Biochemist: The target is an HhH-GPD domain-containing protein from the PVC group: MFATLYQTLLKHYPMGPWWPGSSALEVAVGTILTQNTTWKSVERSIQNLKDAGILELNALLEIPEEELAQLIRPSGFAVLKSRRLRNLLEMIRTRYGSSMEKMAERPRDELRKELLDVNGVGRETADSILLYALGIPSFVVDAYTRRILSRHEILPEKMPYDEIRHAFEEALPHETAVYAHFHAMIVEVCKEFCLKTSPRCENCPLRDFPVKPAKFP

The starting design is a 93-residue minibinder: GLTDEDYELFFELEDKFLSADGDFSEDEGSDFGLFDFLPDELDDVDFDIPRLSEALTAIEKAFYNYKKTGDEKYEIEFVRLMAAAYKEIKRRR

Predicted structure:
């Protein structure tokens, strides 16, 4: 089922997007800033941090929290996100000597637990950091994923996050590139076709993907 | 400002009753699952801080004002009110 979903999307989106971040840190910062907003709004905040010359782990921890909030204001919820970001970066400084590379050497499940223990980092954000910032295969489940699975009656909408994640991981090669591309294709098909309201099903790549048996006479 | 206690209470509330991805999306309507942090087991708790419904109304107003204006004072108020409500819930359990 999930492998077939992957192959169906791959026919429509044969090349994944280029890896957009310039560093593991930039990507990890972006995962916090994108909470409850869109990636487009986050790009301005990232540029502000770069223009200020502080997109570096220790510099982000040393800047006053109020100044950090000002720089990331385009992302929304800047007061909360400033504290969430410092919580994450403080864990990395304390446990890994400010080294993203040392953190990436930790076994996935142990690191995932540490990330989840950070105030302000939940399952989607933790898996995004693992996958996109650190190159560690962990499948990212988001609202777009749940929407496709629910609309095609593949899984119950209320299924716990980790059960969905495990179902994808068992059906696919355990490779960062596969997980990242699949997640990106799910996002793109939802933005282009499987809209929250008035979905454009006629031209959707998934239009013939397994659906509820139809019809009636 | 927010105090360290305000942050600790808000994050604990978020961890126990809200998803880490939350329903604070600026692109969505007003239905963020605040009322979901009150399990049915708490229905018999008599809150003497302005009744729970009044507290939730104040929280919703702060959130809406933040969405409407982008003014950080409303974000700060929202977090502080959420933390205060959760502190009272914990005290009565």
């Amino acid at each position: 089922m999930f492998a077939t979903l992957y192959q169906t999307l791959l026919k429509h989106y044969p090349m994944g997007p280029w890896w957009p971040g310039s560093s593991a840190l930039e990507v990890a910062v972006g995962t916090i800033l994108t909470q409850n907003t869109t990636w487009k709004s986050v790009e301005r905040s990232i540029q502000n941090l770069k223009d200020a010359g502080i997109l570096e782990l220790n510099a982000l921890l040393e800047i006053p929290e109020e100044e950090l909030a000002q720089l990331i204001r385009p992302s929304g919820f800047a007061v909360l996100k400033s504290r969430r970001l410092r919580n994450l970066l403080e864990m990395i400084r304390t446990r890994y000597g400010s080294s993203m590379e040392k953190m990436a050497e930790r076994p996935r499940d142990e690191l995932r637990k540490e990330l989840l223990d950070v105030n302000g980092v939940g399952r989607e954000t933790a898996d995004s950091i693992l996958l996109y910032a650190l190159g560690i295969p962990s499948f990212v489940v988001d609202a777009y994923t749940r929407r496709i699975l629910s609309r095609h009656e593949i899984l119950p909408e209320k299924m716990p996050y980790d059960e969905i994640r495990h179902a994808f991981e068992e059906a696919l090669p355990h490779e960062t590139a596969v997980y990242a591309h699949f997640h990106a294709m799910i996002v793109e098909v939802c933005k282009e076709f499987c809209l929250k309201t008035s979905p454009r099903c006629e031209n959707c790549p998934l239009r013939d993907f397994p659906v509820k048996p139809a019809k009636f006479p | 400002g927010l105090t360290d206690e305000d942050y600790e209470l808000f994050f604990e509330l978020e961890d126990k009753f809200l998803s880490a991805d939350g329903d604070f999306s600026e692109d969505e309507g007003s239905d963020f699952g605040l009322f979901d942090f009150l399990p049915d087991e708490l229905d018999d708790v008599d809150f003497d801080i302005p009744r729970l419904s009044e507290a939730l109304t104040a929280i919703e107003k702060a959130f809406y004002n933040y969405k409407k204006t982008g003014d950080e004072k409303y974000e700060i108020e929202f977090v502080r009110l959420m933390a205060a409500a959760y502190k009272e819930i914990k005290r009565r359990r």

Where do they meet?

Structural biologist: The binder's first, third and fourth helices gather around the target's Phe77, Val79 and Leu80, with acidic side chains reaching its Arg83 and Arg84. A binder loop lies by the target's Asn36. All structures and binding outcomes here are computed, not measured.

Biochemist: If we introduce S19D, D23S and G29E, should we expect improvement?

Structural biologist: Yes, improvement is expected, and this becomes the current lead. All three sit in the loop. Asp19, like the serine, has no steady partner, position 23 still grazes the target's Asn36, and Glu29 now brushes its Lys196 and Thr197. Such faint contacts don't explain the gain.

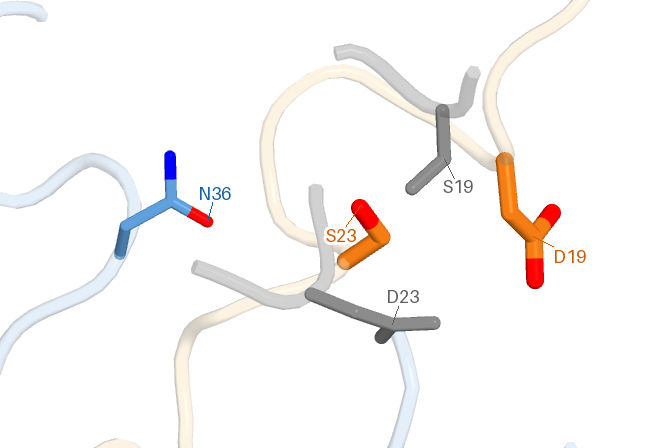
D23S and S19D near the target's Asn36, with old side chains gray, new ones orange and target residues blue. Only one of the repeated predictions is pictured each time, with dashes for its possible hydrogen bonds; the text counts only contacts that most of the models share.

Biochemist: Any binding benefit from F10W, F11Y and A20R?

Structural biologist: None, they're a large predicted liability. In helix 1, Trp10 keeps phenylalanine's contact with the target's Leu80. Phe11 nestles among the target's Leu80, Arg83, Arg84, Asn119 and Gly120, but Tyr11 retains only Asn119 and hydrogen-bonds to Asn87. Loop position 20 stays unengaged, while the binder's Asp4 loses its salt bridge and Tyr7 some packing. The enlarged rings may unseat the helix.

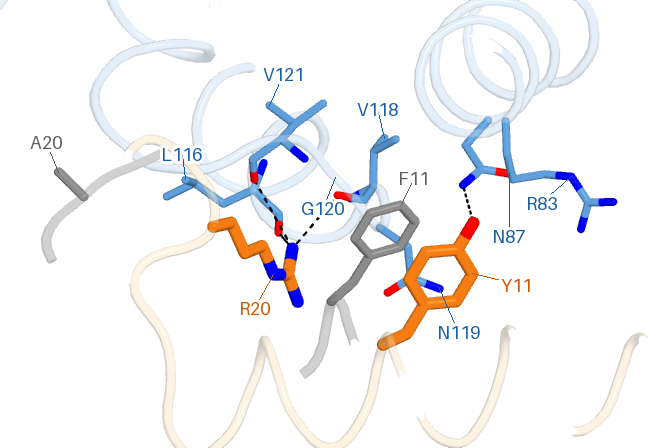
F11Y and A20R, with the target's Arg83, Asn87 and Asn119.

Biochemist: Would F10A, S23D and F24G hurt how the binder sticks?

Structural biologist: Yes, they're predicted to hurt badly, leaving no reliable pose. In the current lead, Phe10 rests on the target's Leu80, and the loop's Phe24 packs and backbone-bonds with its Asn36, which Ser23 skims. Removing both rings probably sacrifices too much buried surface.

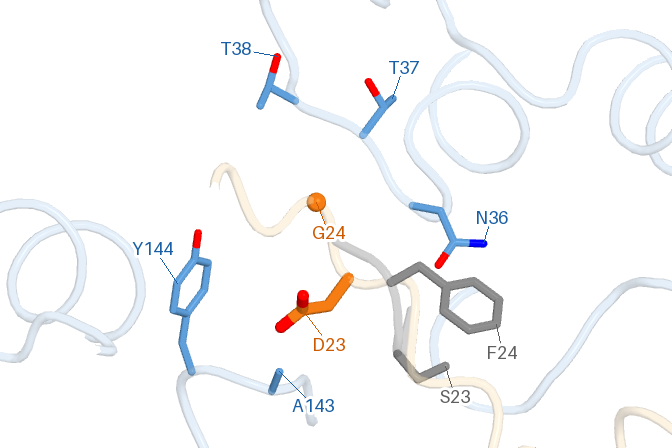
S23D and F24G, with the target's Asn36, Thr37 and Thr38.

Biochemist: Can F11I, A20E and E72V be regarded as beneficial?

Structural biologist: No, they're computed to be strongly detrimental, with docking uncertain. Ala20 has no partner to lose, but Glu72 in helix 4 pairs with the target's Arg73 and leans on its Val79. Valine cannot form that salt bridge, and branched isoleucine may fit Phe11's slot poorly.

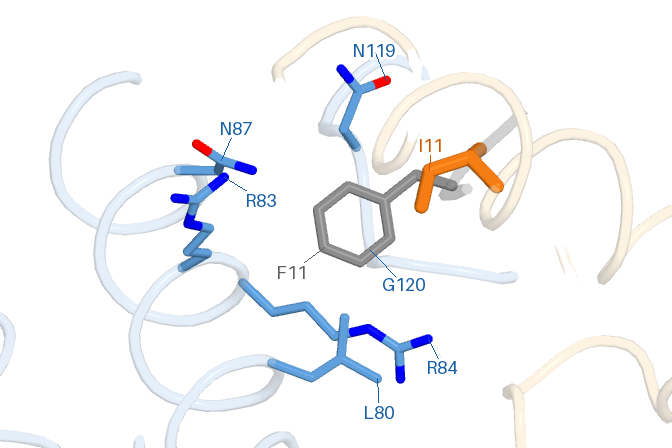
F11I among the target's Leu80, Arg83, Arg84 and Asn119.

Biochemist: Is the Y7Q, F11A, G22D mutant a better binder than the current lead?

Structural biologist: No, it's predicted to be far poorer and finds no convincing position. Tyr7 in helix 1 covers the target's Val79, Leu80 and Arg83, so losing it with Phe11 plausibly strips that helix's grip. Loop residue Gly22 lies by the target's Glu124, which could repel aspartate.

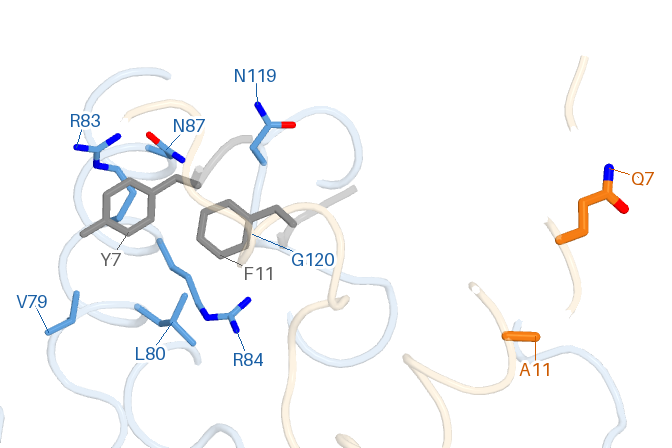
F11A and Y7Q, with the target's Val79, Leu80, Arg83 and Arg84.

Biochemist: Should we expect improvement from Y7L, F11Y and E75R?

Structural biologist: No, expect a steep decline and no dependable pose. Besides changing both rings, this removes Glu75 in helix 4, which hydrogen-bonds to the target's backbone at Ala78, Val79 and Leu80. A carboxylate suits the exposed NH groups at a helix's start, whereas arginine is itself a donor.

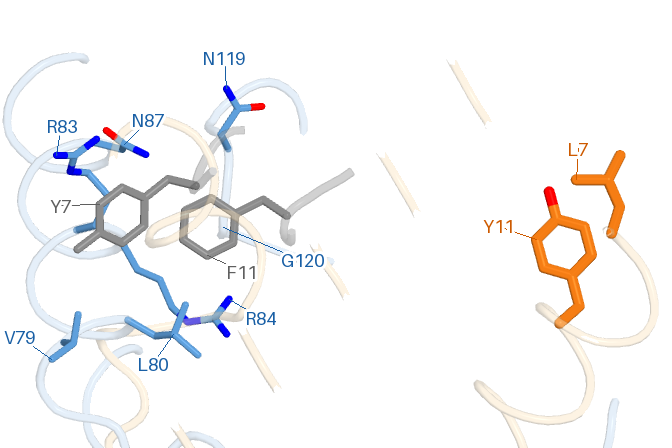
F11Y and Y7L, with the target's Val79, Leu80 and Arg83.

Biochemist: Is there any benefit in D27E, F63P and E75V?

Structural biologist: None, a heavy penalty is predicted and the placement is unresolved. The loop's Asp27 has no steady partner here, but Phe63 sits against the target's Phe77. Proline removes that ring and may bend helix 3, while valine cannot replace Glu75's hydrogen bonds.

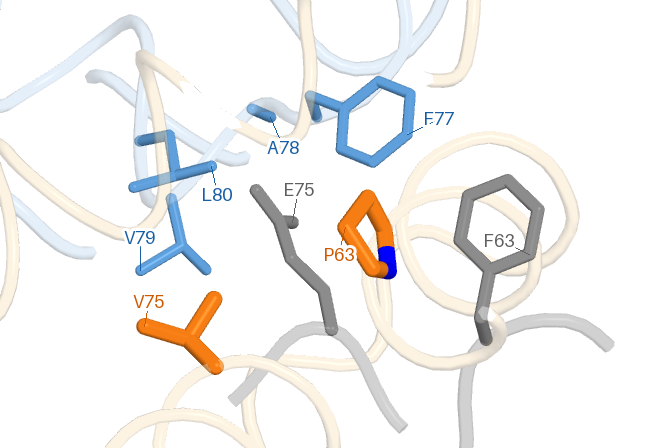
E75V and F63P, with the target's Phe77, Ala78, Val79 and Leu80.

Biochemist: Would D15E, D21G and R51E hurt?

Structural biologist: No, likely no real effect, so the current lead stays. The pose shifts. In helix 1, the longer Glu15 turns a glancing contact with the target's Arg123 into a salt bridge, and the binder's Asp19 joins in. Gly21 in the loop gives up aspartate's hydrogen bonds to the target's Gly122 and Thr125, but escapes repulsion from its Glu124. Position 51 in helix 3 stays unengaged. Gains and losses may cancel.

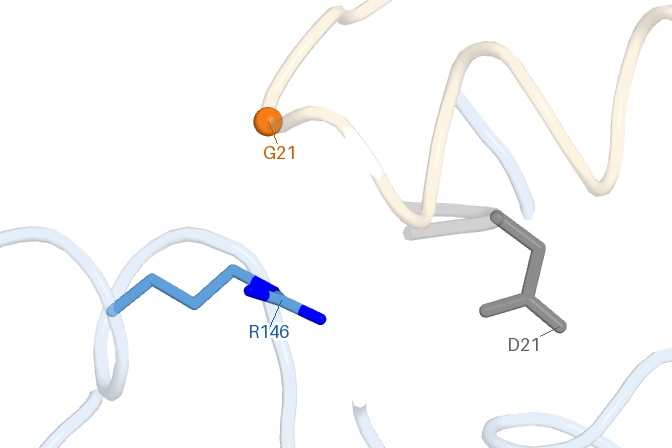
D21G, shown with the target's Arg146.

Biochemist: Do E8T, Y66M and E75M count as beneficial?

Structural biologist: No, they're predicted to be very damaging, with no trustworthy pose. Glu8 in helix 1 only skims the target's Asn119, but Tyr66 in helix 3 packs against its Phe77 and hydrogen-bonds to that residue's backbone. Methionines probably cannot supply the polar anchoring of Tyr66 and Glu75.

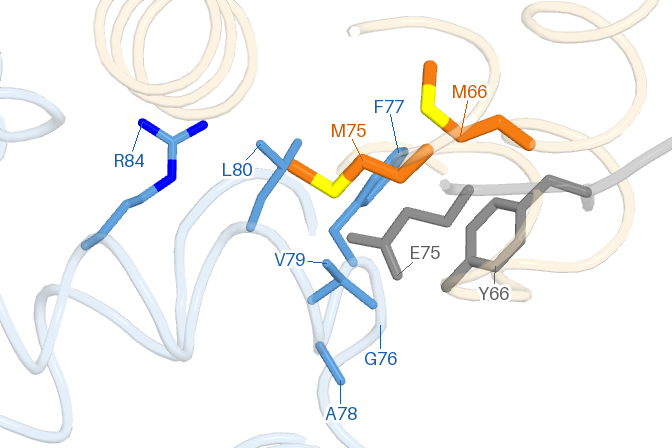
E75M and Y66M, with the target's Phe77, Ala78, Val79 and Leu80.

Biochemist: Does the A20N, F24H, Y66L mutant outdo the current lead?

Structural biologist: No, its predicted binding is much poorer and its docking unclear. Ala20 is unengaged, so suspicion falls on the rings. Histidine puts a more polar one by the target's Asn36, and leucine lacks Tyr66's hydroxyl for bonding to the target's Phe77.

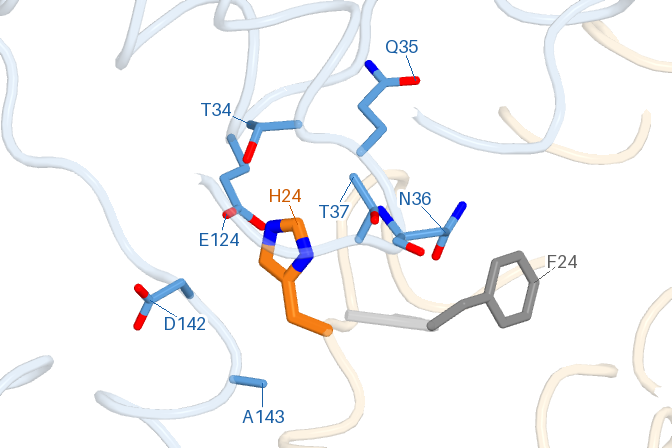
F24H, with the target's Thr34, Asn36 and Glu124.

Biochemist: If we introduce D4L, Y7R and F63Q, should binding improve?

Structural biologist: No, expect a sharp drop, without a settled pose. Leucine cannot keep the salt bridge from Asp4, in helix 1, to the target's Arg83, and Arg7 would bring positive charge beside that same arginine. Gln63 also removes an aromatic partner of the target's Phe77.

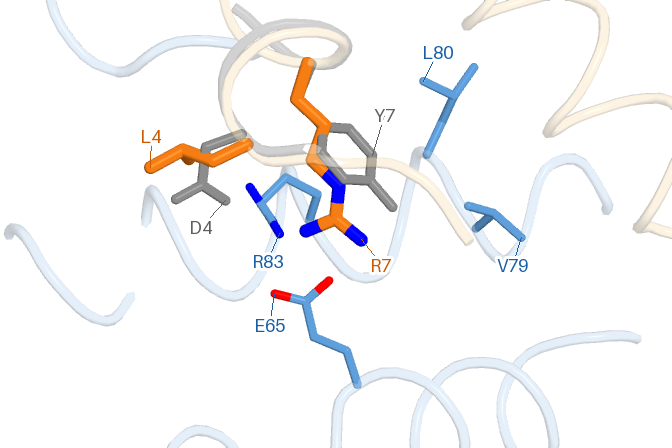
Y7R and D4L, with the target's Val79, Leu80 and Arg83.

Biochemist: Any binding benefit from F11W, D21G and G33E?

Structural biologist: None, they're a predicted liability. Trp11 keeps phenylalanine's neighbors, Gly21 again loses its contacts, and loop position 33 stays free. The pose shifts, and new salt bridges from the binder's Asp19 and Asp40 to the target's Arg123 and Lys158 don't compensate. Since D21G appeared in a neutral mutant, tryptophan's bulk is a suspect, though it isn't isolated.

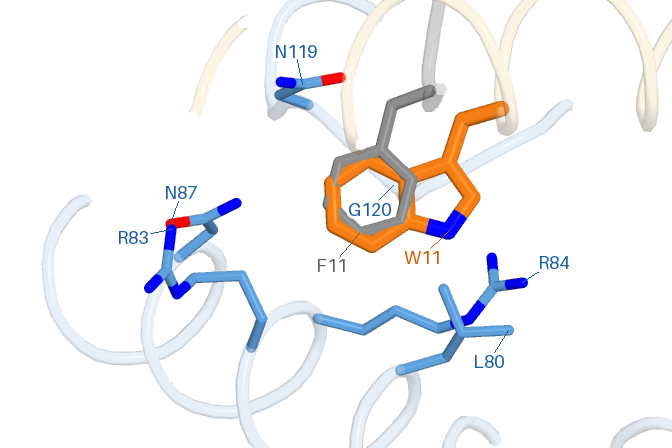
F11W among the target's Leu80, Arg83, Arg84 and Asn119.

Biochemist: Would F11L, S23D and F24D weaken binding?

Structural biologist: Yes, severely, by prediction, and no clear pose emerges. Leucine may underfill Phe11's slot, while replacing Ser23 and Phe24 beside the target's Asn36 trades ring packing for more charge in an already acidic loop.

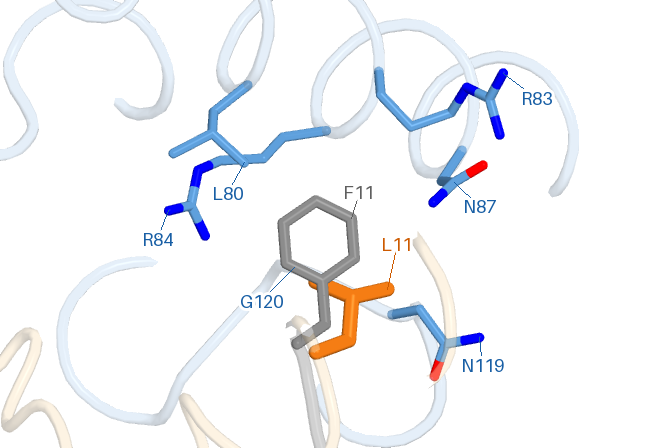
F11L, with the target's Leu80, Arg83, Arg84 and Gly120.

Biochemist: Can F24L, E72D and E75M be considered helpful?

Structural biologist: No, they're modelled as highly detrimental, with the binder's position in doubt. Leu24 offers the target's Asn36 no flat ring, the shorter Asp72 may miss its Arg73, and Met75 lacks the carboxylate that grips its backbone. Any could contribute.

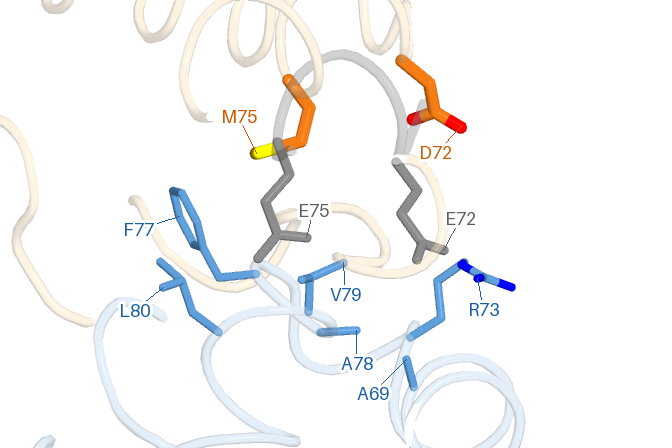
E75M and E72D, with the target's Arg73, Phe77 and Val79.

Biochemist: Is the L18R, E41L, E54A mutant better than the current lead?

Structural biologist: Yes, it's the better predicted binder and takes over as the current lead. Positions 41 and 54, in helices 2 and 3, have no steady target contact before or after. In the loop, Arg18 replaces an unengaged leucine and approaches the target's Arg84, a like charge. The contacts don't account for this gain.

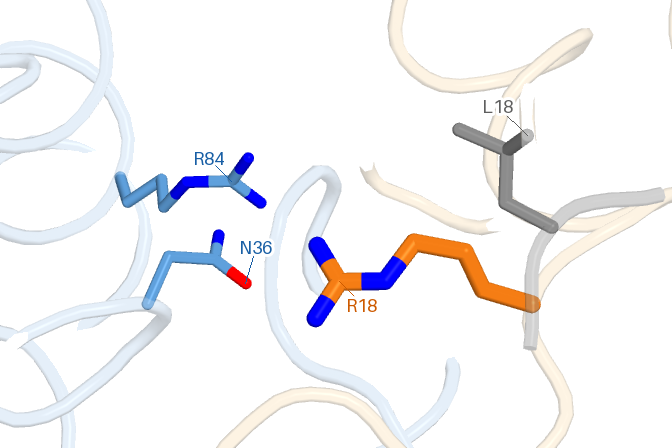
L18R, with the target's Asn36 and Arg84.

Biochemist: Should we expect improvement from L13A, D43E and E60L?

Structural biologist: Yes, improvement is expected, and these carry forward too. They sit in helices 1, 2 and 3, and neither old nor new residues hold the target. Elsewhere, the binder's Asp19 gains packing with the target's Pro160 and a backbone hydrogen bond to Arg123, while Phe24 gains one to the target's Glu124. They may indirectly help the loop settle.

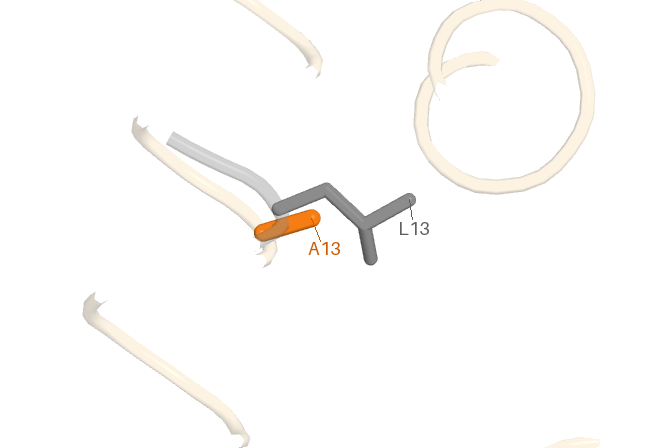
L13A, with no target residue close enough to be drawn.

Biochemist: Any benefit from F11A, E26D and E75Y?

Structural biologist: None, they're a major predicted liability and give no credible pose. The loop's Glu26 now lies against the target's Thr38 and Trp39 and pairs with its Lys191, which aspartate may not reach. Phe11's ring and Glu75's carboxylate disappear as well.

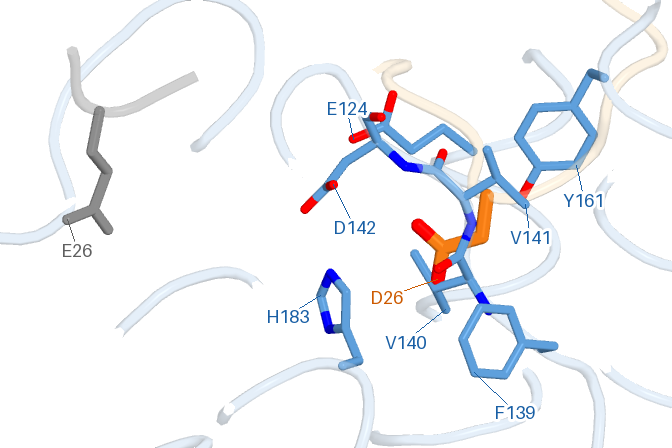
E26D, with the target's Val140, Asp142 and His183.

Biochemist: Which design comes out best?

Structural biologist: The one combining S19D, D23S and G29E with L18R, E41L and E54A, then L13A, D43E and E60L. It is predicted to bind far better than the start, with a confidently modelled interface: GLTDEDYELFFEAEDKFRDADGSFSEDEESDFGLFDFLPDLLEDVDFDIPRLSAALTAILKAFYNYKKTGDEKYEIEFVRLMAAAYKEIKRRR

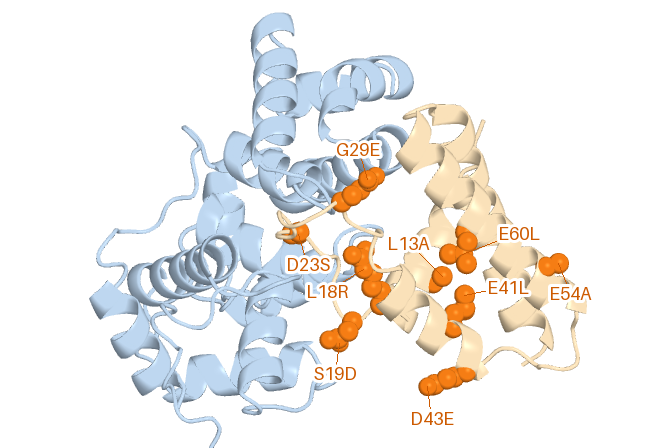
The final complex, with the target pale blue, the binder pale orange and changed side chains as orange spheres.

Biochemist: So what does this target want?

Structural biologist: The predictions favor aromatic cover for its Phe77, Val79 and Leu80, from the binder's Tyr7, Phe10, Phe11, Phe63 and Tyr66. They favor Glu75 against that patch's backbone, with Asp4, Glu14 and Glu72 facing the target's Arg83, Arg84 and Arg73 respectively.

In the final loop, Phe24 packs among the target's Ser128, Tyr132, Val140 and His183, and Phe32 against its Asn36, Phe77 and Leu80. The binder's Asp19, Glu26 and Asp27 pair with the target's Arg146, Lys191 and Arg147.

Avoid replacing Phe11, Phe24 or Glu75: every mutant that does so is predicted to fare worse, although substitutions always come in groups, so individual blame is inferred. The predictions favor keeping those anchors and varying positions with little or no target contact.